# A nanobody against a Phenylobacterium cupin protein

The target is a cupin domain-containing protein from Phenylobacterium sp., and the sequence may be just one domain of it.

Target sequence: MMQDDDRTVGRLVAAQDARWTALEPGVEYVLLKADATGFTTLTRFAAGATGGWHTHPGGEELFVVSGEAKMGGHVLRAGDYVETPPDGRHRVEALAETLLFVRLPQLPIYDVVAAKVQIGDET

The site combines strand residues of the target (Thr21, Leu23, Tyr29, Leu31, Ala34, Asp35 and Phe39) with a loop running from Leu107 to Val113. The binder is a 122-residue nanobody that meets this surface with its three binding loops, CDR1, CDR2 and CDR3.

Starting binder: QVQLQESGGGLVQAGDSLRLSCTTSGSLSSNYIMGWFRQAPGEEREFGASILNEEFIYYADSVKGRFTISRDNAKNTVYLQMNSLKAEDTAVYYCAAGPIFLYDRVDGYKYWGQGTQVTVSS

The two are predicted to dock like this:
Amino acid sequence: MMQDDDRTVGRLVAAQDARWTALEPGVEYVLLKADATGFTTLTRFAAGATGGWHTHPGGEELFVVSGEAKMGGHVLRAGDYVETPPDGRHRVEALAETLLFVRLPQLPIYDVVAAKVQIGDET
Amino acid sequence: QVQLQESGGGLVQAGDSLRLSCTTSGSLSSNYIMGWFRQAPGEEREFGASILNEEFIYYADSVKGRFTISRDNAKNTVYLQMNSLKAEDTAVYYCAAGPIFLYDRVDGYKYWGQGTQVTVSS
């Protein structure tokens, strides 16, 4: 009964419960939300890590929670906000350990990565 | 440790339907997308379909409209419903789990099942 009156928080993802998933060398993310409105993630880069080149169908919004990174000739620092147009091709190059809050309506399209030539012939 | 196990493969005739199942035996992060890949003899493993949730489902062009991927979270199971099967669908089918941003790439998936054979005779 009292639960019906508590509308202060709809859904909590506690920081200590975050489970980071490796995406690329030195790049990890936490999927905070995925629904009809799109994706919301935290993405962190180890110092010196560089993400792959990609585009964002539907665009992207990102906010620098902490750290320092380069994107598109700009140096981004904590507190900075970036909006990426749908056809913009870019990547993030972390100058220091960097944490981003990211909002996208659709998954990005990454350039081909030659991580492996062939899979599936092993037992 | 996460393990994936496929089942439901077999020998069928062209035009038949078949449903594959993939059951997990461990906890997967909600960050992971589940996918089905296939490998025909002498070919590279290729993307078939993937699902994060009802809002984010992806298909390769070669199976779109014939295959349907679905997920039953209560049973920790992902299904691949394969309709209107063709001889060219003959392959070992693999279930996989990996990061969502590399949903259609073999090199993006970290956990793999052992595979289940599907053979479609004409």

Numbering is sequential along each chain and follows no antibody scheme. All structures and outcomes here are computed, and none has been measured in an experiment. Each candidate is built on the current lead, the best design so far, and compared with it.

## CDR1 and CDR3

The first candidate, Ser29Gly/Phe101Leu/Leu102Ala/Arg105Phe, is predicted to destabilize the complex. In the starting binder, Phe101 lies against target Leu23, Tyr29, Leu107 and Pro108, Leu102 touches Leu23 and Tyr110, and Arg105 hydrogen-bonds to the backbone of Asp111. Shrinking the hydrophobic side chains and removing that donor could each hurt, but no reliable pose emerges to separate them.

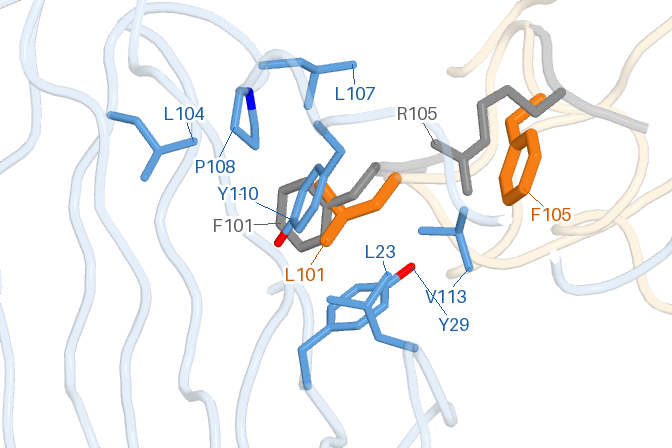
Phe101Leu and Arg105Phe, overlaid on the earlier pose near target Leu23, Tyr29, Leu107 and Val113, with old side chains gray, new ones orange and target residues blue. Each close-up shows one of several predicted models, with close polar atoms joined by dashes; only those that persist from model to model count as bonds in the text.

Ser30Arg is predicted to be tolerated, with no real gain. The pose shifts, but arginine only grazes target Leu31, as serine does. The starting binder remains the current lead.

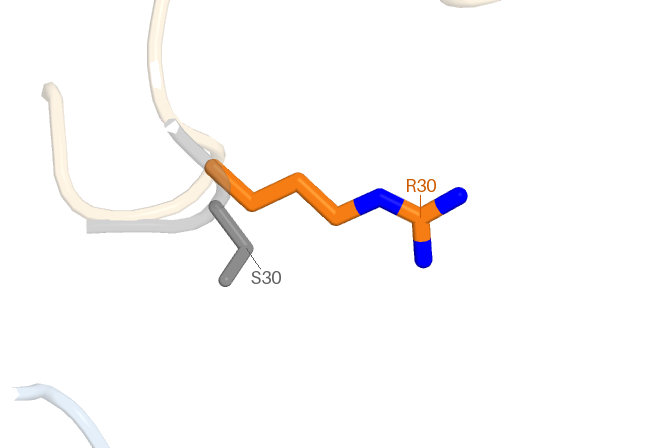
Ser30Arg, with no target residue near enough to draw.

Phe101Gly/Tyr103Ala/Val106Ala/Asp107Thr is predicted to be damaging, and the model cannot place it with confidence. Binder Val106 and Asp107 have little contact to lose, whereas the rings of Phe101 and Tyr103 both cover target Leu107. Removing those rings is the likelier cause.

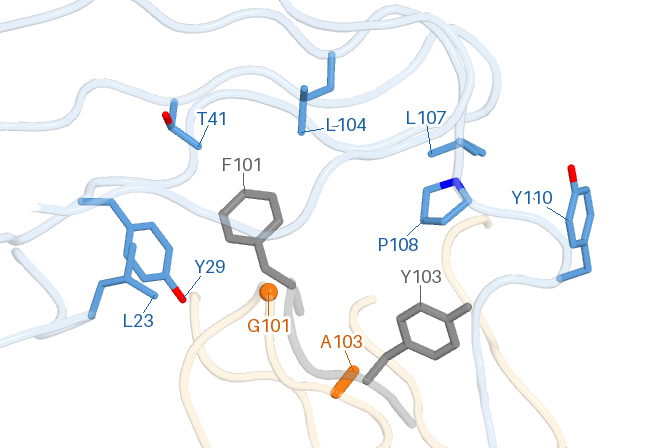
Phe101Gly and Tyr103Ala near target Leu23, Tyr29, Leu107 and Pro108.

## CDR2 and the neighboring loops

For Asn53Tyr/Phe56Tyr/Pro99Phe/Ile100Val, the prediction is a severe destabilization, with no dependable pose. In the current lead, Asn53 hydrogen-bonds to the backbone of target Ala34, and Pro99 rests on Leu23 and Tyr29. Large rings may not fit where these compact residues sit, though the combined change cannot establish that.

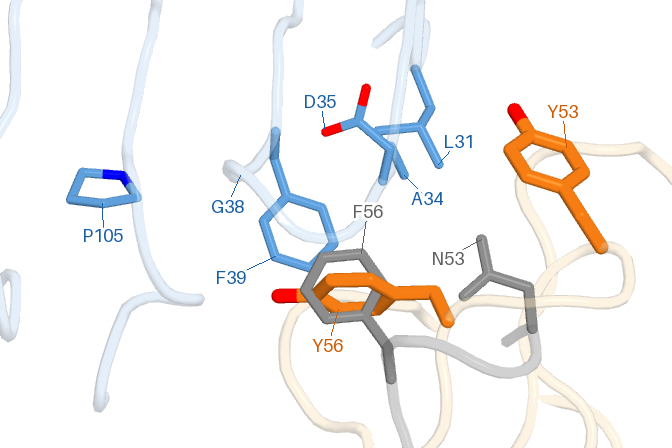
Phe56Tyr and Asn53Tyr near target Leu31, Ala34, Asp35 and Phe39.

Phe56Tyr alone is predicted to leave stability about unchanged and is not kept. Like phenylalanine, tyrosine lies against target Ala34, Asp35 and Phe39, and it adds hydrogen bonds to the backbone of Asp35 and Gly38. New hydrogen bonds need not bring a gain, since polar groups give up water to form them.

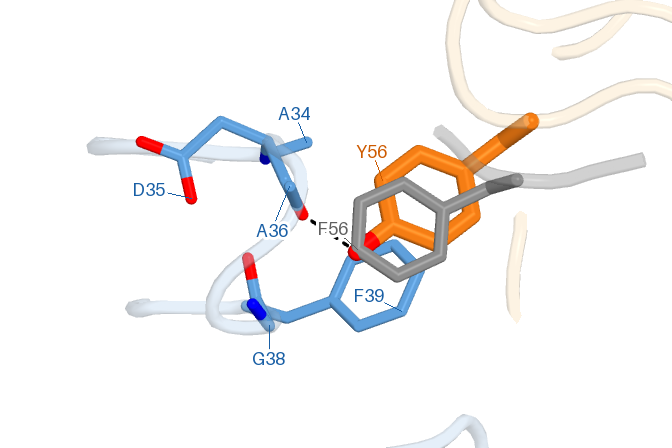
Phe56Tyr beside target Ala34, Asp35, Gly38 and Phe39.

Asn31Leu/Glu55Lys/Leu102Met/Lys110Phe is predicted to be highly damaging and yields no trustworthy pose. Binder Asn31 normally hydrogen-bonds to target Thr21 and to the backbone of Arg19 and Leu31. Leucine is similar in size, but its side chain cannot make these bonds, so it is the leading suspect among the substitutions.

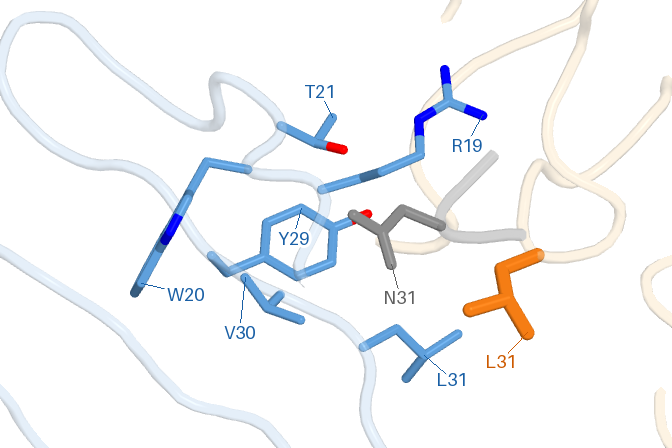
Asn31Leu among target Arg19, Thr21, Tyr29 and Leu31.

Phe56Trp is predicted to stabilize the complex and becomes the current lead. Tryptophan keeps contact with target Asp35, Gly38 and Phe39 and hydrogen-bonds to the Asp35 backbone. Tyrosine also reaches that backbone, without benefit, so the size or shape of the indole ring probably matters more than the bond alone.

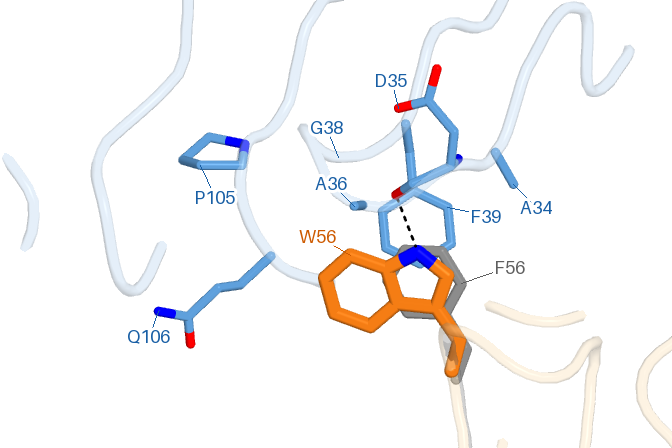
Phe56Trp beside target Asp35, Gly38 and Phe39.

## CDR3 along the target loop

Lys110Asp is predicted to be tolerated and leaves the current lead in place. Neither side chain holds a steady contact with the target, which may explain why reversing the charge matters so little.

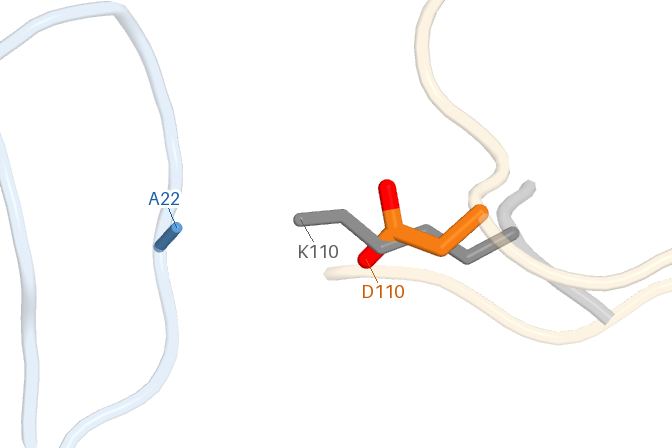
Lys110Asp, with target Ala22 nearby.

Leu102Tyr is predicted to stabilize the complex greatly and is carried forward. Tyrosine keeps leucine's contacts with target Leu23 and Tyr110 and extends to Val113. Around it, binder Phe101 gains contact with Tyr110, Asp107 with Val113, and Leu52 with Phe39. The longer, flat side chain appears to bridge the target's strand and loop, helping its neighbors settle.

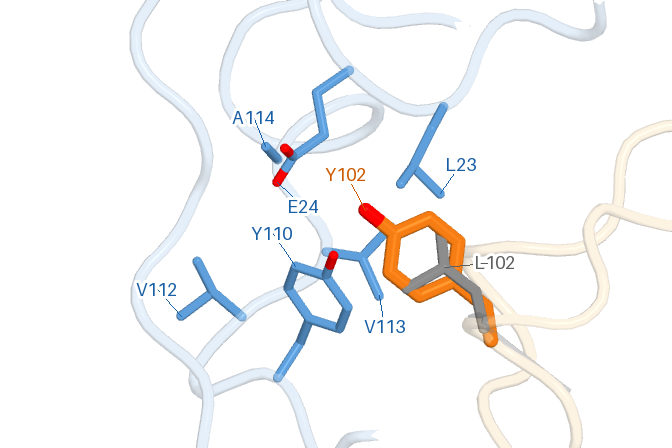
Leu102Tyr among target Leu23, Tyr110 and Val113.

## The CDR1 and CDR2 side

Ser30Ile/Trp56Ile/Arg105Ile/Asp107Gln is predicted to destabilize the complex sharply. Binder Ile56 still touches target Phe39 but loses the hydrogen bond to Asp35, and Ile105 gives up arginine's bonds to the backbone of Tyr110 and Asp111. The pose shifts, binder Tyr102 leaves Val113, and binder Glu55 comes close to the similarly charged Asp35. Any of these changes could contribute.

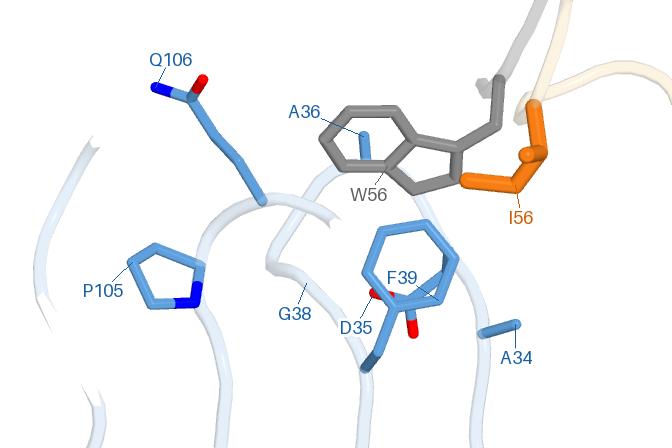
Trp56Ile near target Ala34, Asp35 and Phe39.

On the current lead, Ser30Arg is again predicted to be neutral and is not adopted. Arginine still only brushes target Leu31, and a new contact between binder Pro99 and target Leu23 brings no evident benefit.

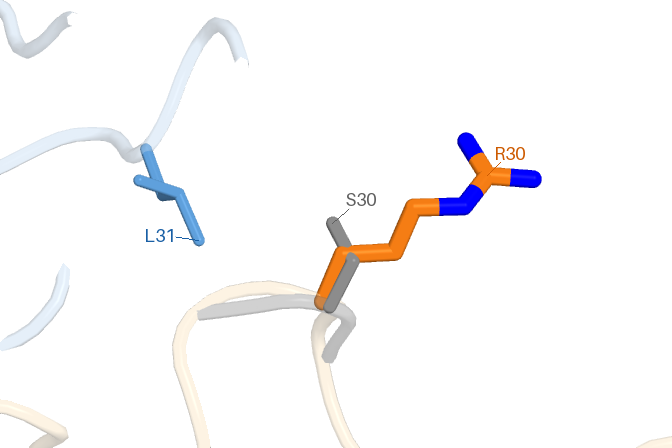
Ser30Arg beside target Leu31.

Tyr58Phe is predicted to be damaging. Tyrosine only skims target Phe39 and Leu107, while phenylalanine sits more firmly on Leu107. The contacts do not explain why losing the hydroxyl is costly.

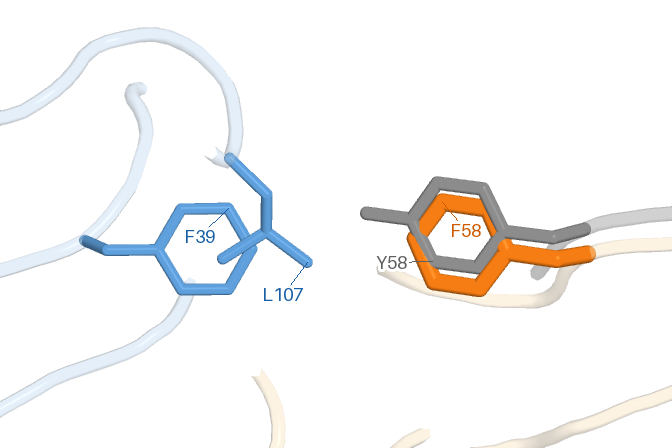
Tyr58Phe near target Phe39 and Leu107.

The model predicts that Ser30Arg/Leu52Asn/Asn53Leu/Tyr102Phe destabilizes the complex. Binder Phe102 retains tyrosine's packing partners, and Arg30 now bonds to the backbone of target Leu31 and Leu32, close to the positive Arg11. The visible losses lie in CDR2. Asn52 gives up leucine's packing on target Leu31 and Phe39, Leu53 loses the Ala34 hydrogen bond, and Glu55 and Trp56 lose their hold on Asp35. This suggests that the loop needs a hydrophobic residue at 52 and a polar one at 53.

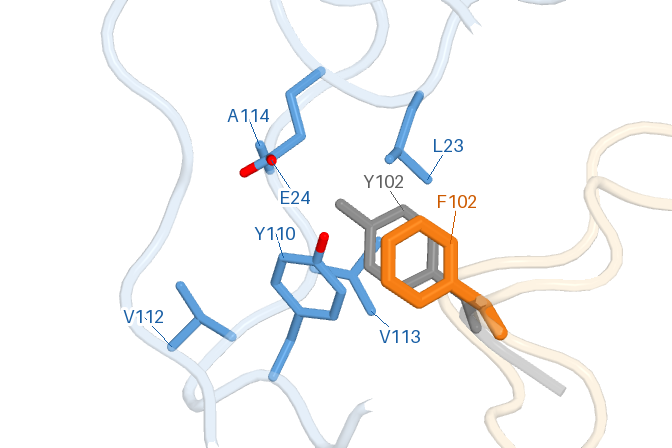
Tyr102Phe near target Leu23, Tyr110 and Val113.

## CDR3 and its surroundings

Tyr103Asp is predicted to be very damaging. Tyrosine rests on target Leu107, whereas aspartate finds no stable partner. Binder Phe101 also loses Leu107, and Arg105 loses Val113. A short, charged side chain is a poor match for leucine, and the wider losses suggest that the ring supports the rest of CDR3.

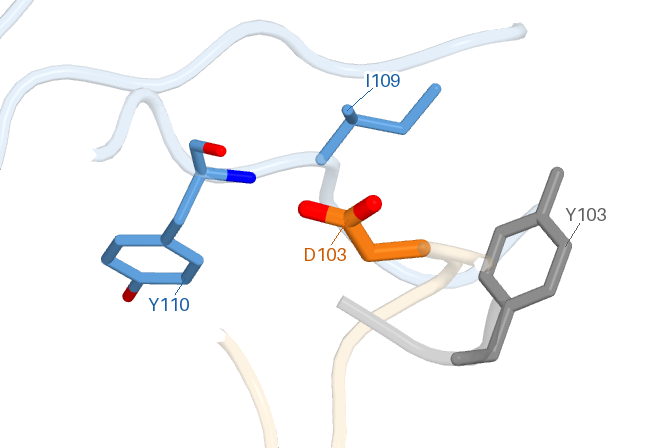
Tyr103Asp near target Ile109 and Tyr110, with the old binder overlaid on the new pose.

Ser30Arg/Glu55Trp/Ile57Lys/Ile100Val is predicted to be advantageous, and all its substitutions enter the current lead. Binder Arg30 bonds to the backbone of target Leu31 and Leu32, despite the like charge of nearby Arg11. Trp55 lies on target Asp35 and Ala36 as glutamate did, but puts no negative charge beside the aspartate. Lys57 has no steady contact. Val100 keeps its backbone bond to target Tyr29 and its packing on Tyr29 and Leu107, while losing Leu31. Removing the charge at 55 is a plausible benefit, but no substitution can be credited individually.

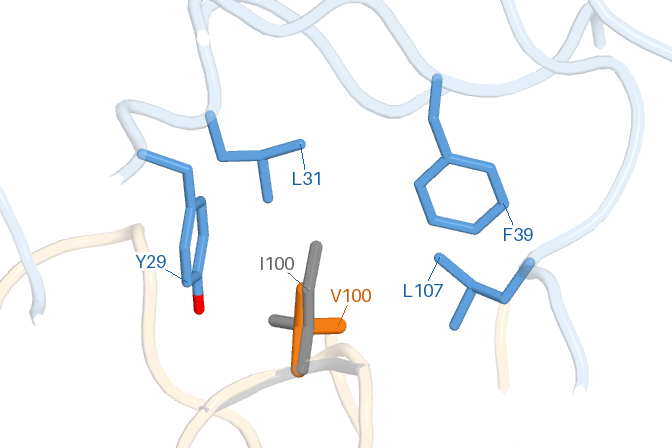
Ile100Val among target Tyr29, Leu31, Phe39 and Leu107.

The reversal Tyr102Leu is predicted to destabilize the complex. In the current lead, tyrosine hydrogen-bonds to the backbone of target Leu23 and spans Leu23, Tyr110 and Val113. Leucine keeps only the packing on Leu23, while binder Phe101 loses Tyr110 and Arg105 loses Val113. This supports the idea that tyrosine bridges strand and loop.

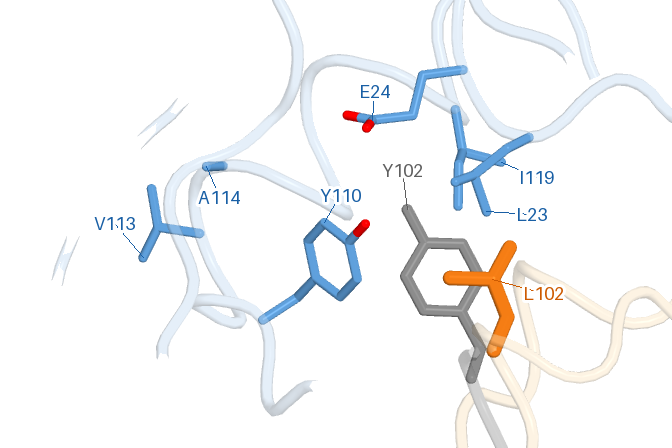
Tyr102Leu near target Leu23, Tyr110 and Val113.

Pro99Asn is predicted to be damaging. Asparagine gains hydrogen bonds to the backbone of target Ala22 and Leu23, but gives up proline's packing on Thr21 and Tyr29. Binder Tyr102, Arg105 and Asp107 all lose contact with target Val113, so proline's rigidity may help hold CDR3 in shape.

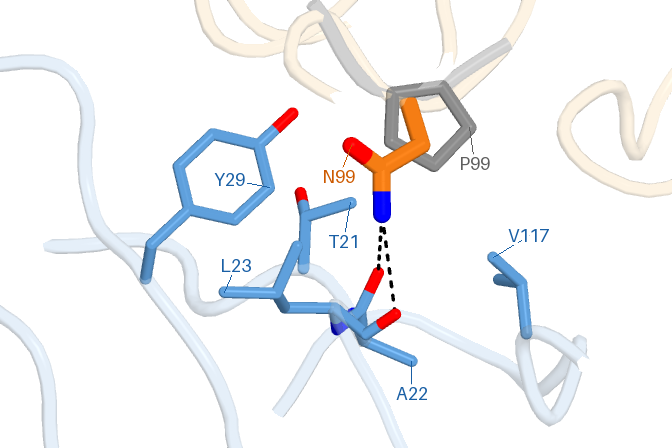
Pro99Asn near target Thr21, Ala22, Leu23 and Tyr29.

## The whole interface

The best design is Ser30Arg/Glu55Trp/Phe56Trp/Ile57Lys/Ile100Val/Leu102Tyr. It is predicted to form a far more stable complex than the starting binder, and its interface is modelled with confidence.

Final binder: QVQLQESGGGLVQAGDSLRLSCTTSGSLSRNYIMGWFRQAPGEEREFGASILNEWWKYYADSVKGRFTISRDNAKNTVYLQMNSLKAEDTAVYYCAAGPVFYYDRVDGYKYWGQGTQVTVSS

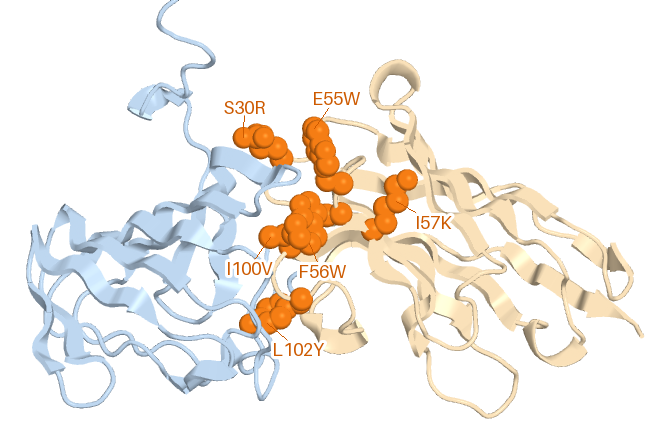
The final complex, with the target pale blue, the binder pale orange and side chains that differ from the start as orange spheres.

The predictions favor an aromatic CDR3 over the hydrophobic patch formed by target Leu23, Tyr29, Leu107, Tyr110 and Val113. The clearest evidence is for tyrosine at binder position 102, spanning strand and loop, and at 103, covering Leu107, with proline at 99. In CDR2, they favor tryptophan at 56, beside target Asp35 and Phe39, and the retention of Tyr58.

Support for the other positions comes from combined substitutions and is less certain. It points to keeping binder Phe101 and Leu52 for hydrophobic packing, and Asn31, Asn53 and Arg105 for hydrogen bonds to the target backbone. Binder positions 30 and 110 accept the single changes tried. The predictions argue against shrinking the CDR3 rings, placing an acid at 103, and trading hydrophobic packing for extra hydrogen bonds at 99.